Engineer: The target is a glyoxalase from Actinomycetes, and the site is mostly strands and loops. The binder is a nanobody, numbered sequentially rather than by an antibody scheme.

Target: MSESDSNIVEVVARVYVEDLNAALPLYQQLSGGGDPHRFGFRDIQLAKIGSFLLIQGADEEVRSHTATIAVRDISLVEAAISEAGGALLEGPTPGPNGPRLIARHPDGNIIEYIQRSNLERS

Starting binder: EVQLVESGGGLVQPGRSLTLSCAASGSIDEDDAMGWYRQAPGKQRELVAAITREGTIYADSVKGRFTISRDNAKNSIYLQMNSLRPEDTALYYCAREPYFLPSLQYWGQGTQVTVSS

Structure prediction before any mutation:
Amino acid sequence: MSESDSNIVEVVARVYVEDLNAALPLYQQLSGGGDPHRFGFRDIQLAKIGSFLLIQGADEEVRSHTATIAVRDISLVEAAISEAGGALLEGPTPGPNGPRLIARHPDGNIIEYIQRSNLERS
Amino acid sequence: EVQLVESGGGLVQPGRSLTLSCAASGSIDEDDAMGWYRQAPGKQRELVAAITREGTIYADSVKGRFTISRDNAKNSIYLQMNSLRPEDTALYYCAREPYFLPSLQYWGQGTQVTVSS
């Protein structure tokens, strides 16, 4: 995370694991020992700790994304990806969490971006 | 496995009120968005109202008439629909969207609201 990029609000690294409980202690230590937010979605088990999102049970659709990045203005992301020669694989799509898109960066990484839904910022 | 079950739809006259309910069968993380979408015949599905980690959101067409609320004890959200109009006629869907995995939306089967005289 860099203070030089004011458009980025939060970066969440996706960590795909086979055993959530076995993996979690390392990420807790790396994140300073805070309590994880554990939750489930469909058959997927998750734990958010700091900037890490540990994911057990991900299928190919979910595993193709390496991060979720929250931004202030998703149109800046759209423009930057296009200018750099990346591709928008999905979106921008409106949603209850805010507009979102999935992009393939020129380096091949696939990242999901979401604009914060706080109307006070606009 | 979490399921979303909508209820409360029906046929009502213009100007009347309805309350839609959506119950989740499993635990809901406070950071997840939950909300209501609707789809009228021949139209695209549109967001009606949602509760997100950042607050509530309403479509312009329903502001002032509809109110979304959440009851965490019952794992439920509600949509209070007042001053109903014929253009509110649609199939209303409850949806859950994880904040950290927003592309993985989960939907109920929908409940029909028909507003006609």
């Amino acid at each position: 995370m860099s203070e030089s990029d004011s458009n980025i609000v939060e970066v969440v690294a996706r960590v795909y694991v086979e055993d959530l409980n076995a993996a979690l202690p390392l990420y807790q230590q790396l994140s300073g020992g805070g309590d994880p937010h554990r939750f489930g979605f469909r058959d997927i088990q998750l734990a958010k700790i700091g900037s890490f999102l540990l994911i057990q049970g991900a299928d190919e659709e979910v595993r193709s994304h390496t991060a979720t990045i929250a931004v202030r203005d998703i149109s800046l992301v759209e423009a930057a990806i296009s200018e750099a020669g990346g591709a928008l694989l999905e979106g921008p799509t409106p949603g209850p969490n805010g507009p979102r898109l999935i992009a393939r960066h020129p380096d091949g990484n696939i990242i999901e971006y979401i604009q914060r839904s706080n109307l006070e910022r606009s | 496995e979490v399921q979303l079950v909508e209820s409360g739809g029906g046929l009502v006259q213009p100007g009347r009120s309805l309350t839609l309910s959506c119950a989740a069968s499993g635990s809901i993380d406070e950071d997840d968005a939950m909300g209501w979408y609707r789809q009228a015949p021949g139209k695209q599905r549109e967001l009606v109202a949602a509760i997100t980690r950042e607050g509530t959101i309403y479509a312009d067409s329903v502001k002032g008439r509809f109110t979304i609320s959440r009851d965490n004890a019952k794992n439920s959200i509600y949509l209070q629909m007042n001053s109903l109009r014929p253009e509110d006629t649609a199939l209303y869907y409850c949806a859950r969207e994880p904040y950290f995995l927003p592309s993985l939306q989960y939907w109920g089967q929908g409940t029909q609201v028909t507003v006609s005289s």

Analyst: Every structure and outcome here comes from computation, with nothing measured in a lab. Each round compares a mutation with the parent sequence, the best design so far.

Engineer: How does S103W in CDR3 affect binding?

Analyst: Negatively, by prediction, so S103 stays. Neither version is placed reliably on the target, so contacts cannot explain why.

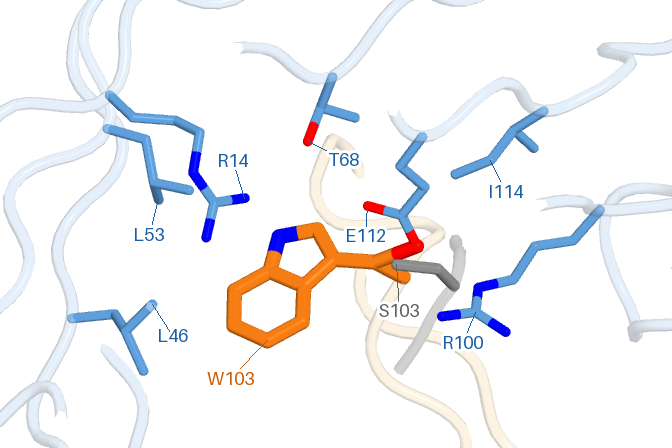
S103W near target R14, R100 and E112, with the old binder overlaid on the new pose (old side chain gray, new orange, target blue). Dashes in these pictures mark polar contacts in a single prediction; the text goes by what most predictions agree on, which may be fewer bonds.

Engineer: Does F100Y in CDR3 improve affinity?

Analyst: Yes, predicted affinity rises, and Y100 enters the parent sequence. The binder now has a credible pose, with the tyrosine against target V12 and K48 and a backbone hydrogen bond to target T68. The phenylalanine version offers no dependable contacts to compare.

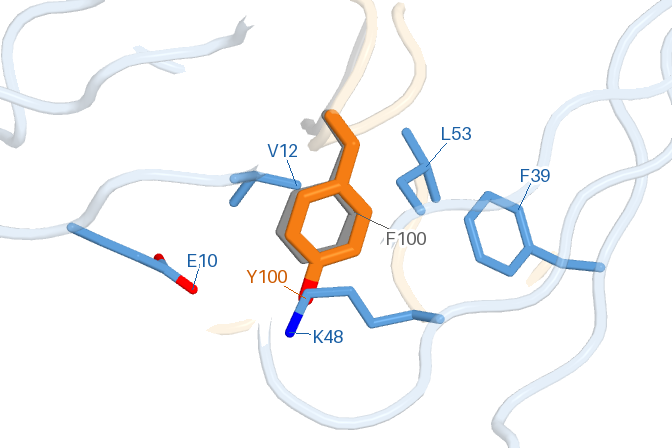
F100Y among target V12, F39, K48 and L53.

Engineer: Would A33G in CDR1 be worth keeping?

Analyst: Yes, modelled binding improves, so it carries forward. Alanine rests on target P96 and N97, whereas glycine makes a backbone hydrogen bond to N97. Binder L47 and T52 gain contacts along this stretch, while binder Y37 and A95 lose some. Removing the methyl may let the target loop settle better.

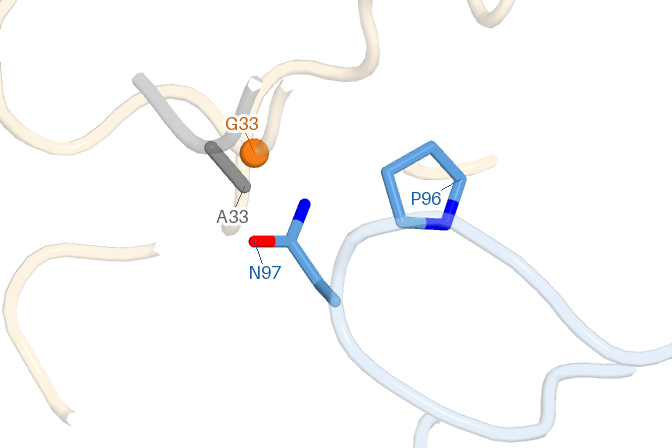
A33G beside target P96 and N97.

Engineer: What is the effect of R96K in CDR3?

Analyst: Negative, as predicted binding weakens, and R96 stays. Arginine lies against target F41, which lysine only grazes, and binder L47 and T52 lose contacts too. The charge is unchanged, so arginine's flat end probably suits the aromatic ring better.

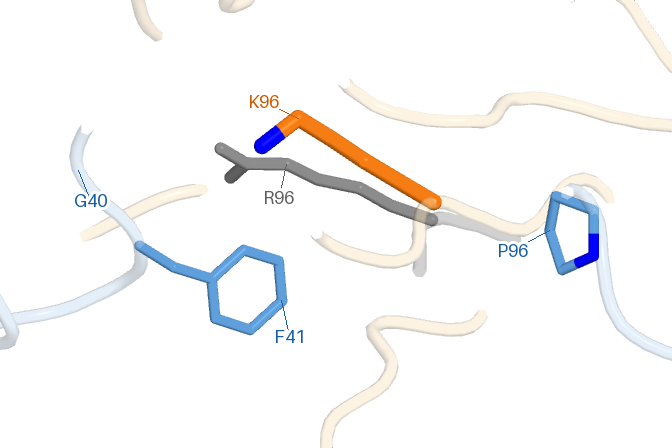
R96K with target G40, F41 and P96.

Engineer: Does affinity rise with P102G in CDR3?

Analyst: No, computed affinity drops. Proline contacts target R100 and E112, with a backbone hydrogen bond to R100. Glycine has only a backbone bond to E112, and binder Y100 loses one to target R14. Proline, which is retained, may hold CDR3 in shape.

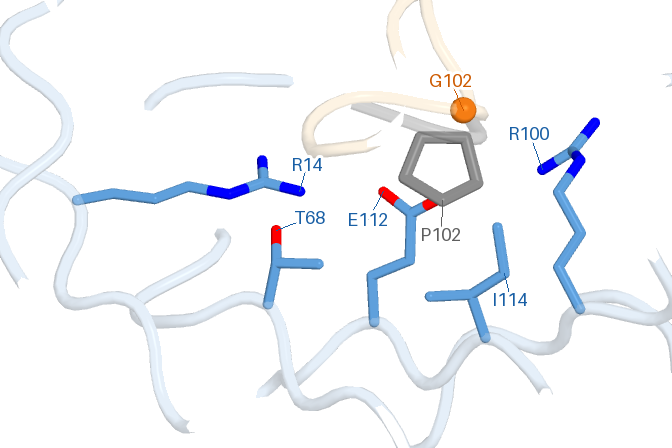
P102G near target R14, R100 and E112.

Engineer: Is Y99Q, also in CDR3, worth adopting?

Analyst: Yes, predicted binding improves, and it joins the parent sequence. Tyrosine lies on target N97 and I114 and hydrogen-bonds to R116, while glutamine merely brushes target H37, F39 and N97. The benefit may be indirect: binder P98 gains a backbone bond to target N97, though other contacts come and go.

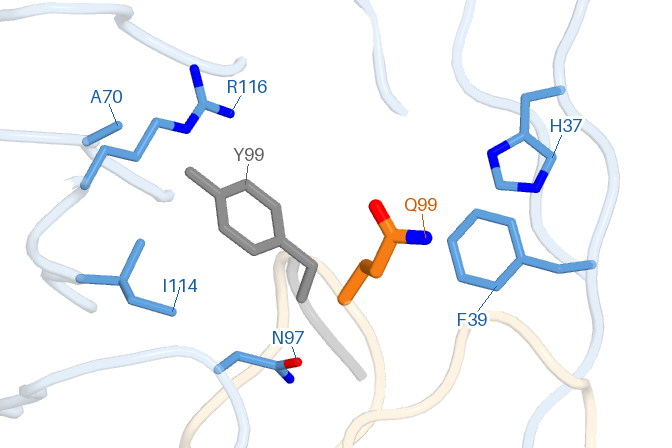
Y99Q among target H37, F39, N97, I114 and R116.

Engineer: What does Y106R in CDR3 do to binding?

Analyst: The predicted effect is neutral, so Y106 remains. Both side chains lean on target F41. Arginine also reaches target R42, where repulsion between positive charges may offset the added contact.

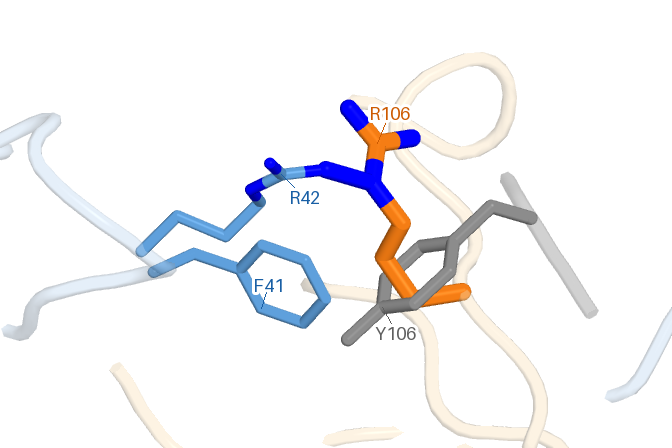
Y106R beside target F41 and R42.

Engineer: Does D31N in CDR1 raise affinity?

Analyst: No, modelled affinity is steady, and D31 stays. Both residues sit against target H37 and hydrogen-bond to it, suggesting that this contact does not need a negative charge.

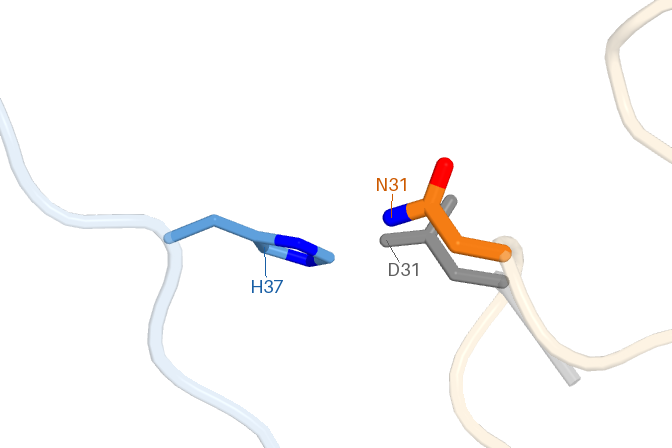
D31N beside target H37.

Engineer: Would T52N in CDR2 earn a place?

Analyst: Yes, computed binding improves, making this the parent sequence. Threonine hardly reaches target P96 and N97, whereas asparagine hydrogen-bonds to the P96 backbone. Its longer polar side chain seems to span the gap.

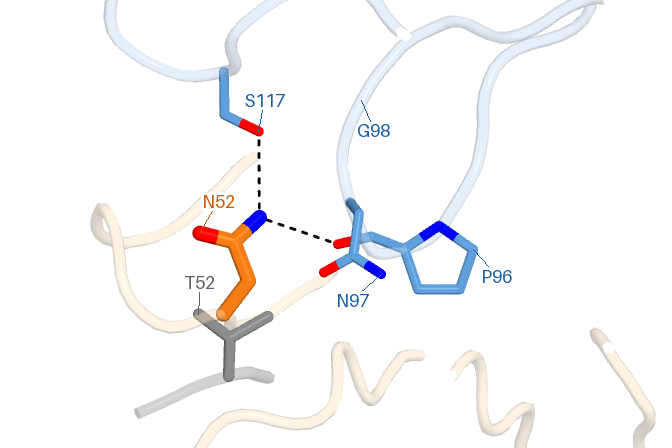
T52N near target P96, N97 and G98.

Engineer: How does Y100E affect binding?

Analyst: Very negatively in the prediction, so Y100 stays. In the parent sequence, tyrosine touches target V12, F39, K48 and L53. Glutamate keeps the backbone bond to target T68 but loses V12 and F39. A charged group probably suits this largely hydrophobic patch poorly, even with a lysine nearby.

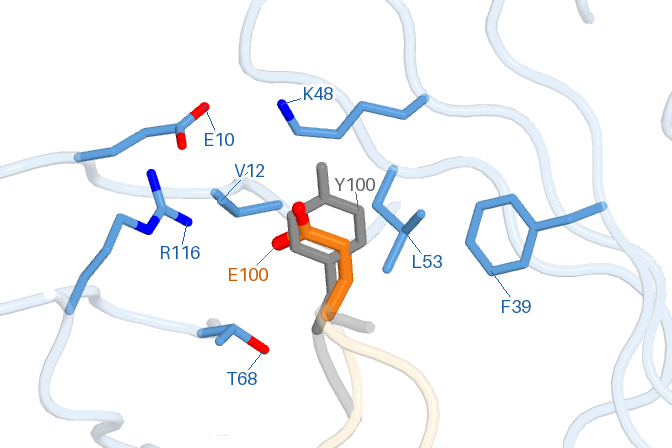
Y100E among target V12, F39, K48, L53 and T68.

Engineer: Is affinity better with S103D?

Analyst: No, it is expected to drop, and serine is kept. Serine touches target I102 and hydrogen-bonds to E112. Aspartate gains a salt bridge to target R14 and a hydrogen bond to H65, but brings its negative charge close to E112. Since tryptophan also loses, a small, neutral residue seems preferred.

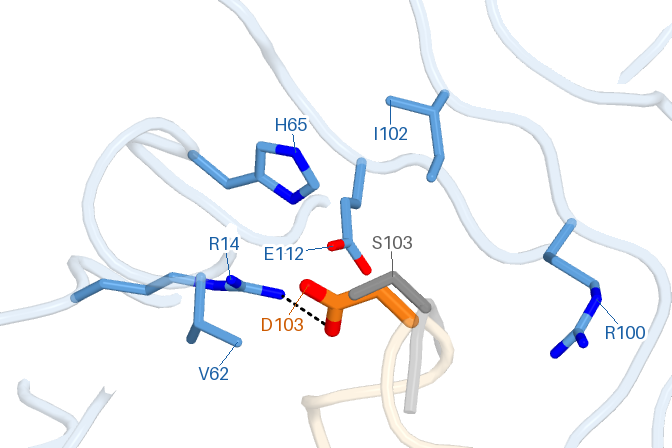
S103D with target R14, H65, I102 and E112.

Engineer: Should M34I in CDR1 be kept?

Analyst: No, predicted binding declines. Both residues only skim target P96, so the contacts leave this unexplained.

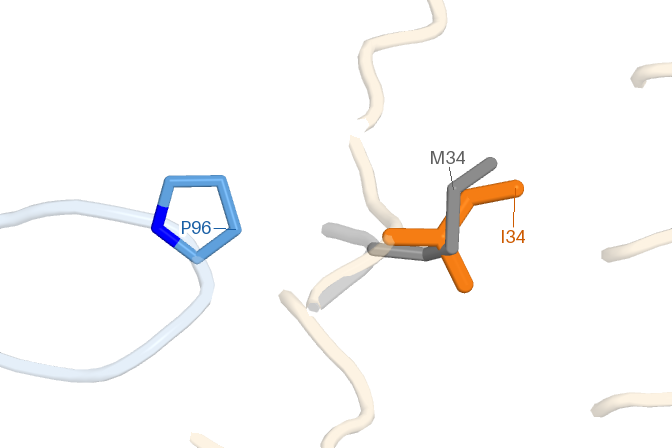
M34I near target P96.

Engineer: What is the effect of L104F in CDR3?

Analyst: Strongly negative, as modelled, so leucine stays. Leucine rests on target F41, and phenylalanine adds target I44 and V62. However, binder R96 loses target F41, and binder Y37 loses its bond to the target P94 backbone. The larger ring may displace other parts of the interface.

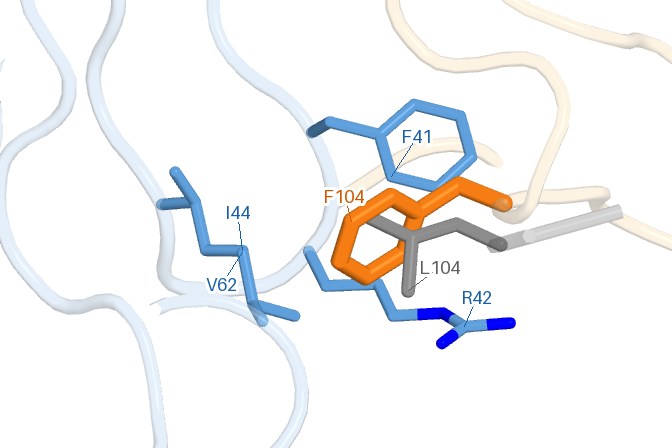
L104F among target F41, I44 and V62.

Engineer: Does P102Q strengthen affinity?

Analyst: No, predicted affinity falls, and P102 remains. Glutamine makes backbone bonds to target R100 and E112, but its packing moves from those residues to target N97 and I114. Binder S103 also loses a hydrogen bond to target E112. As with glycine, the cost may be lost rigidity.

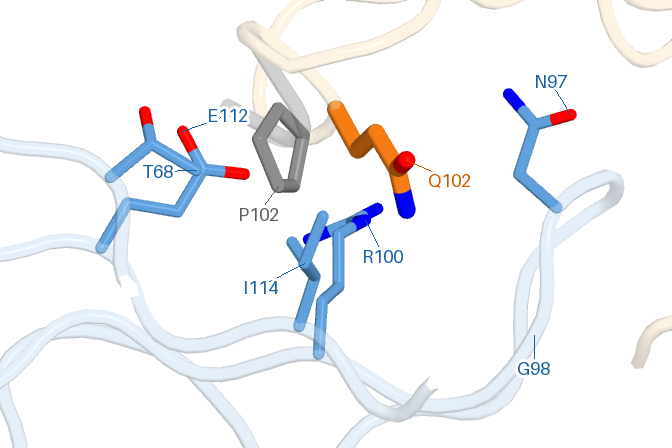
P102Q with target N97, R100, E112 and I114.

Engineer: Is A50W in CDR2 worth carrying forward?

Analyst: No, computed binding declines sharply. Either residue touches target P96, but with tryptophan, binder G33, Y37 and L47 lose contacts along target G95 to N97. Its bulk probably pushes that stretch away, and a new salt bridge from binder E54 to target R121 does not compensate.

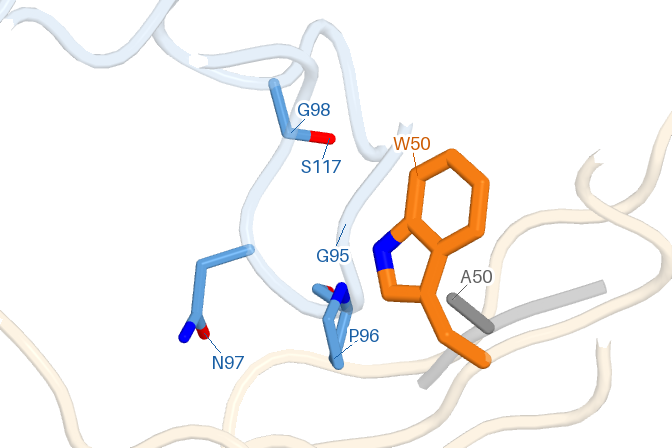
A50W beside target G95, P96 and N97.

Engineer: What does returning to phenylalanine with Y100F do?

Analyst: The predicted effect is negative, so tyrosine stays. Phenylalanine keeps target V12, K48, L53 and T68 and adds a backbone bond to R14, but loses F39. This agrees with the earlier F100Y round, and the hydroxyl may help fill the patch.

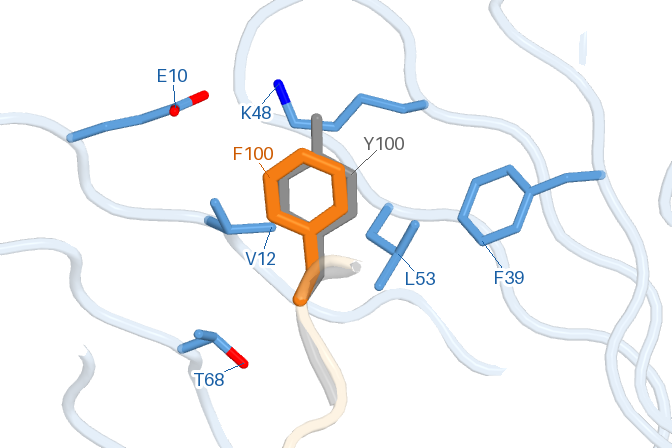
Y100F among target V12, F39, K48 and L53.

Engineer: Does D29N in CDR1 improve affinity?

Analyst: No, expected affinity holds steady, and D29 stays. Aspartate lies on target F39, while asparagine just grazes target G40. Binder D31 takes up the F39 contact, which may even things out.

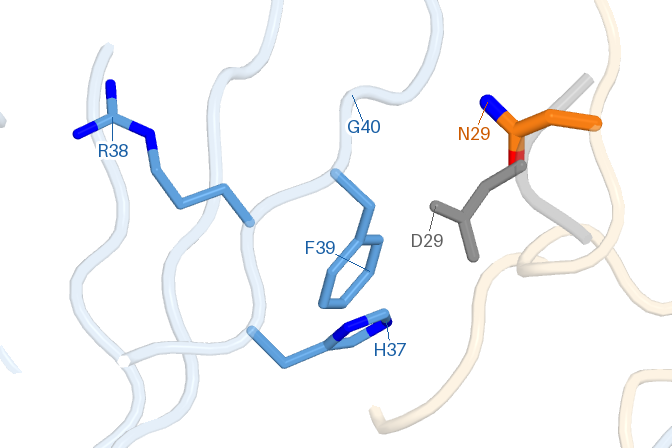
D29N near target H37, F39 and G40.

Engineer: Would G33F be worth adopting?

Analyst: No, modelled binding is far weaker. Phenylalanine presses on target P96 and N97 in place of glycine's backbone bond, and binder N52 and E97 lose hydrogen bonds to that loop. Together with the alanine result, this suggests there is little room for a side chain.

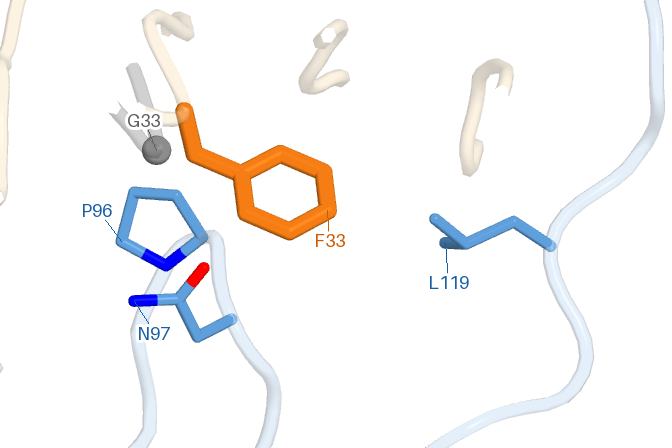
G33F beside target P96, N97 and L119.

Engineer: How does E97Y in CDR3 affect binding?

Analyst: The prediction is strongly negative, so E97 stays. Glutamate forms a salt bridge with target R100 and bonds to target N97 through both side chain and backbone. Tyrosine keeps only the contact with target P96, probably because a neutral ring cannot replace that polar network.

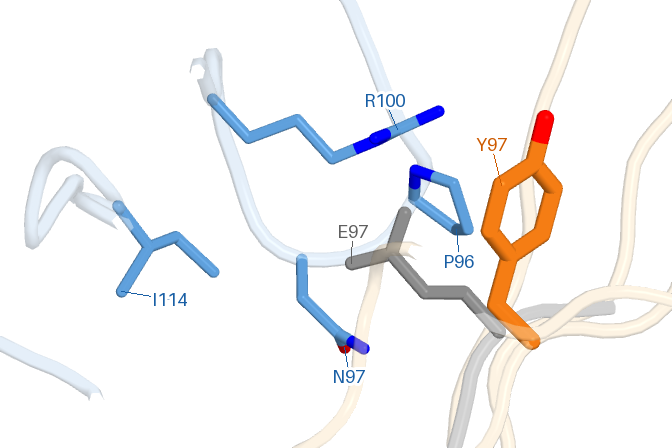
E97Y with target P96, N97 and R100.

Engineer: Which variant ranks highest overall?

Analyst: The one carrying A33G, T52N, Y99Q and F100Y. It is predicted to bind far better than the start, with a confidently modelled interface.

Final binder: EVQLVESGGGLVQPGRSLTLSCAASGSIDEDDGMGWYRQAPGKQRELVAAINREGTIYADSVKGRFTISRDNAKNSIYLQMNSLRPEDTALYYCAREPQYLPSLQYWGQGTQVTVSS

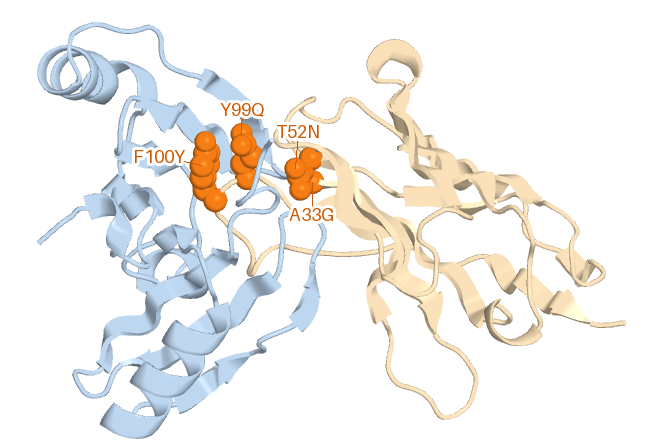
The final complex, with the target pale blue, the binder pale orange and side chains that differ from the start as orange spheres.

Engineer: What does this target want from a binder?

Analyst: The predictions favor an interface led by CDR3. They prefer tyrosine at binder position 100 against the target's hydrophobic patch, glutamate at 97 facing target R100 and N97, proline at 102, and a small, neutral serine at 103 beside target E112. Binder R96 and L104 suit target F41, and glutamine does better than tyrosine at binder position 99.

Around target P96 and N97, they favor a close fit, with binder glycine at 33, alanine at 50 and a hydrogen-bonding asparagine at 52. Binder positions 29, 31 and 106 tolerate the mutations tried. The changes to avoid most are aromatic rings at 33, 50, 97 or 104 and a negative charge at 100.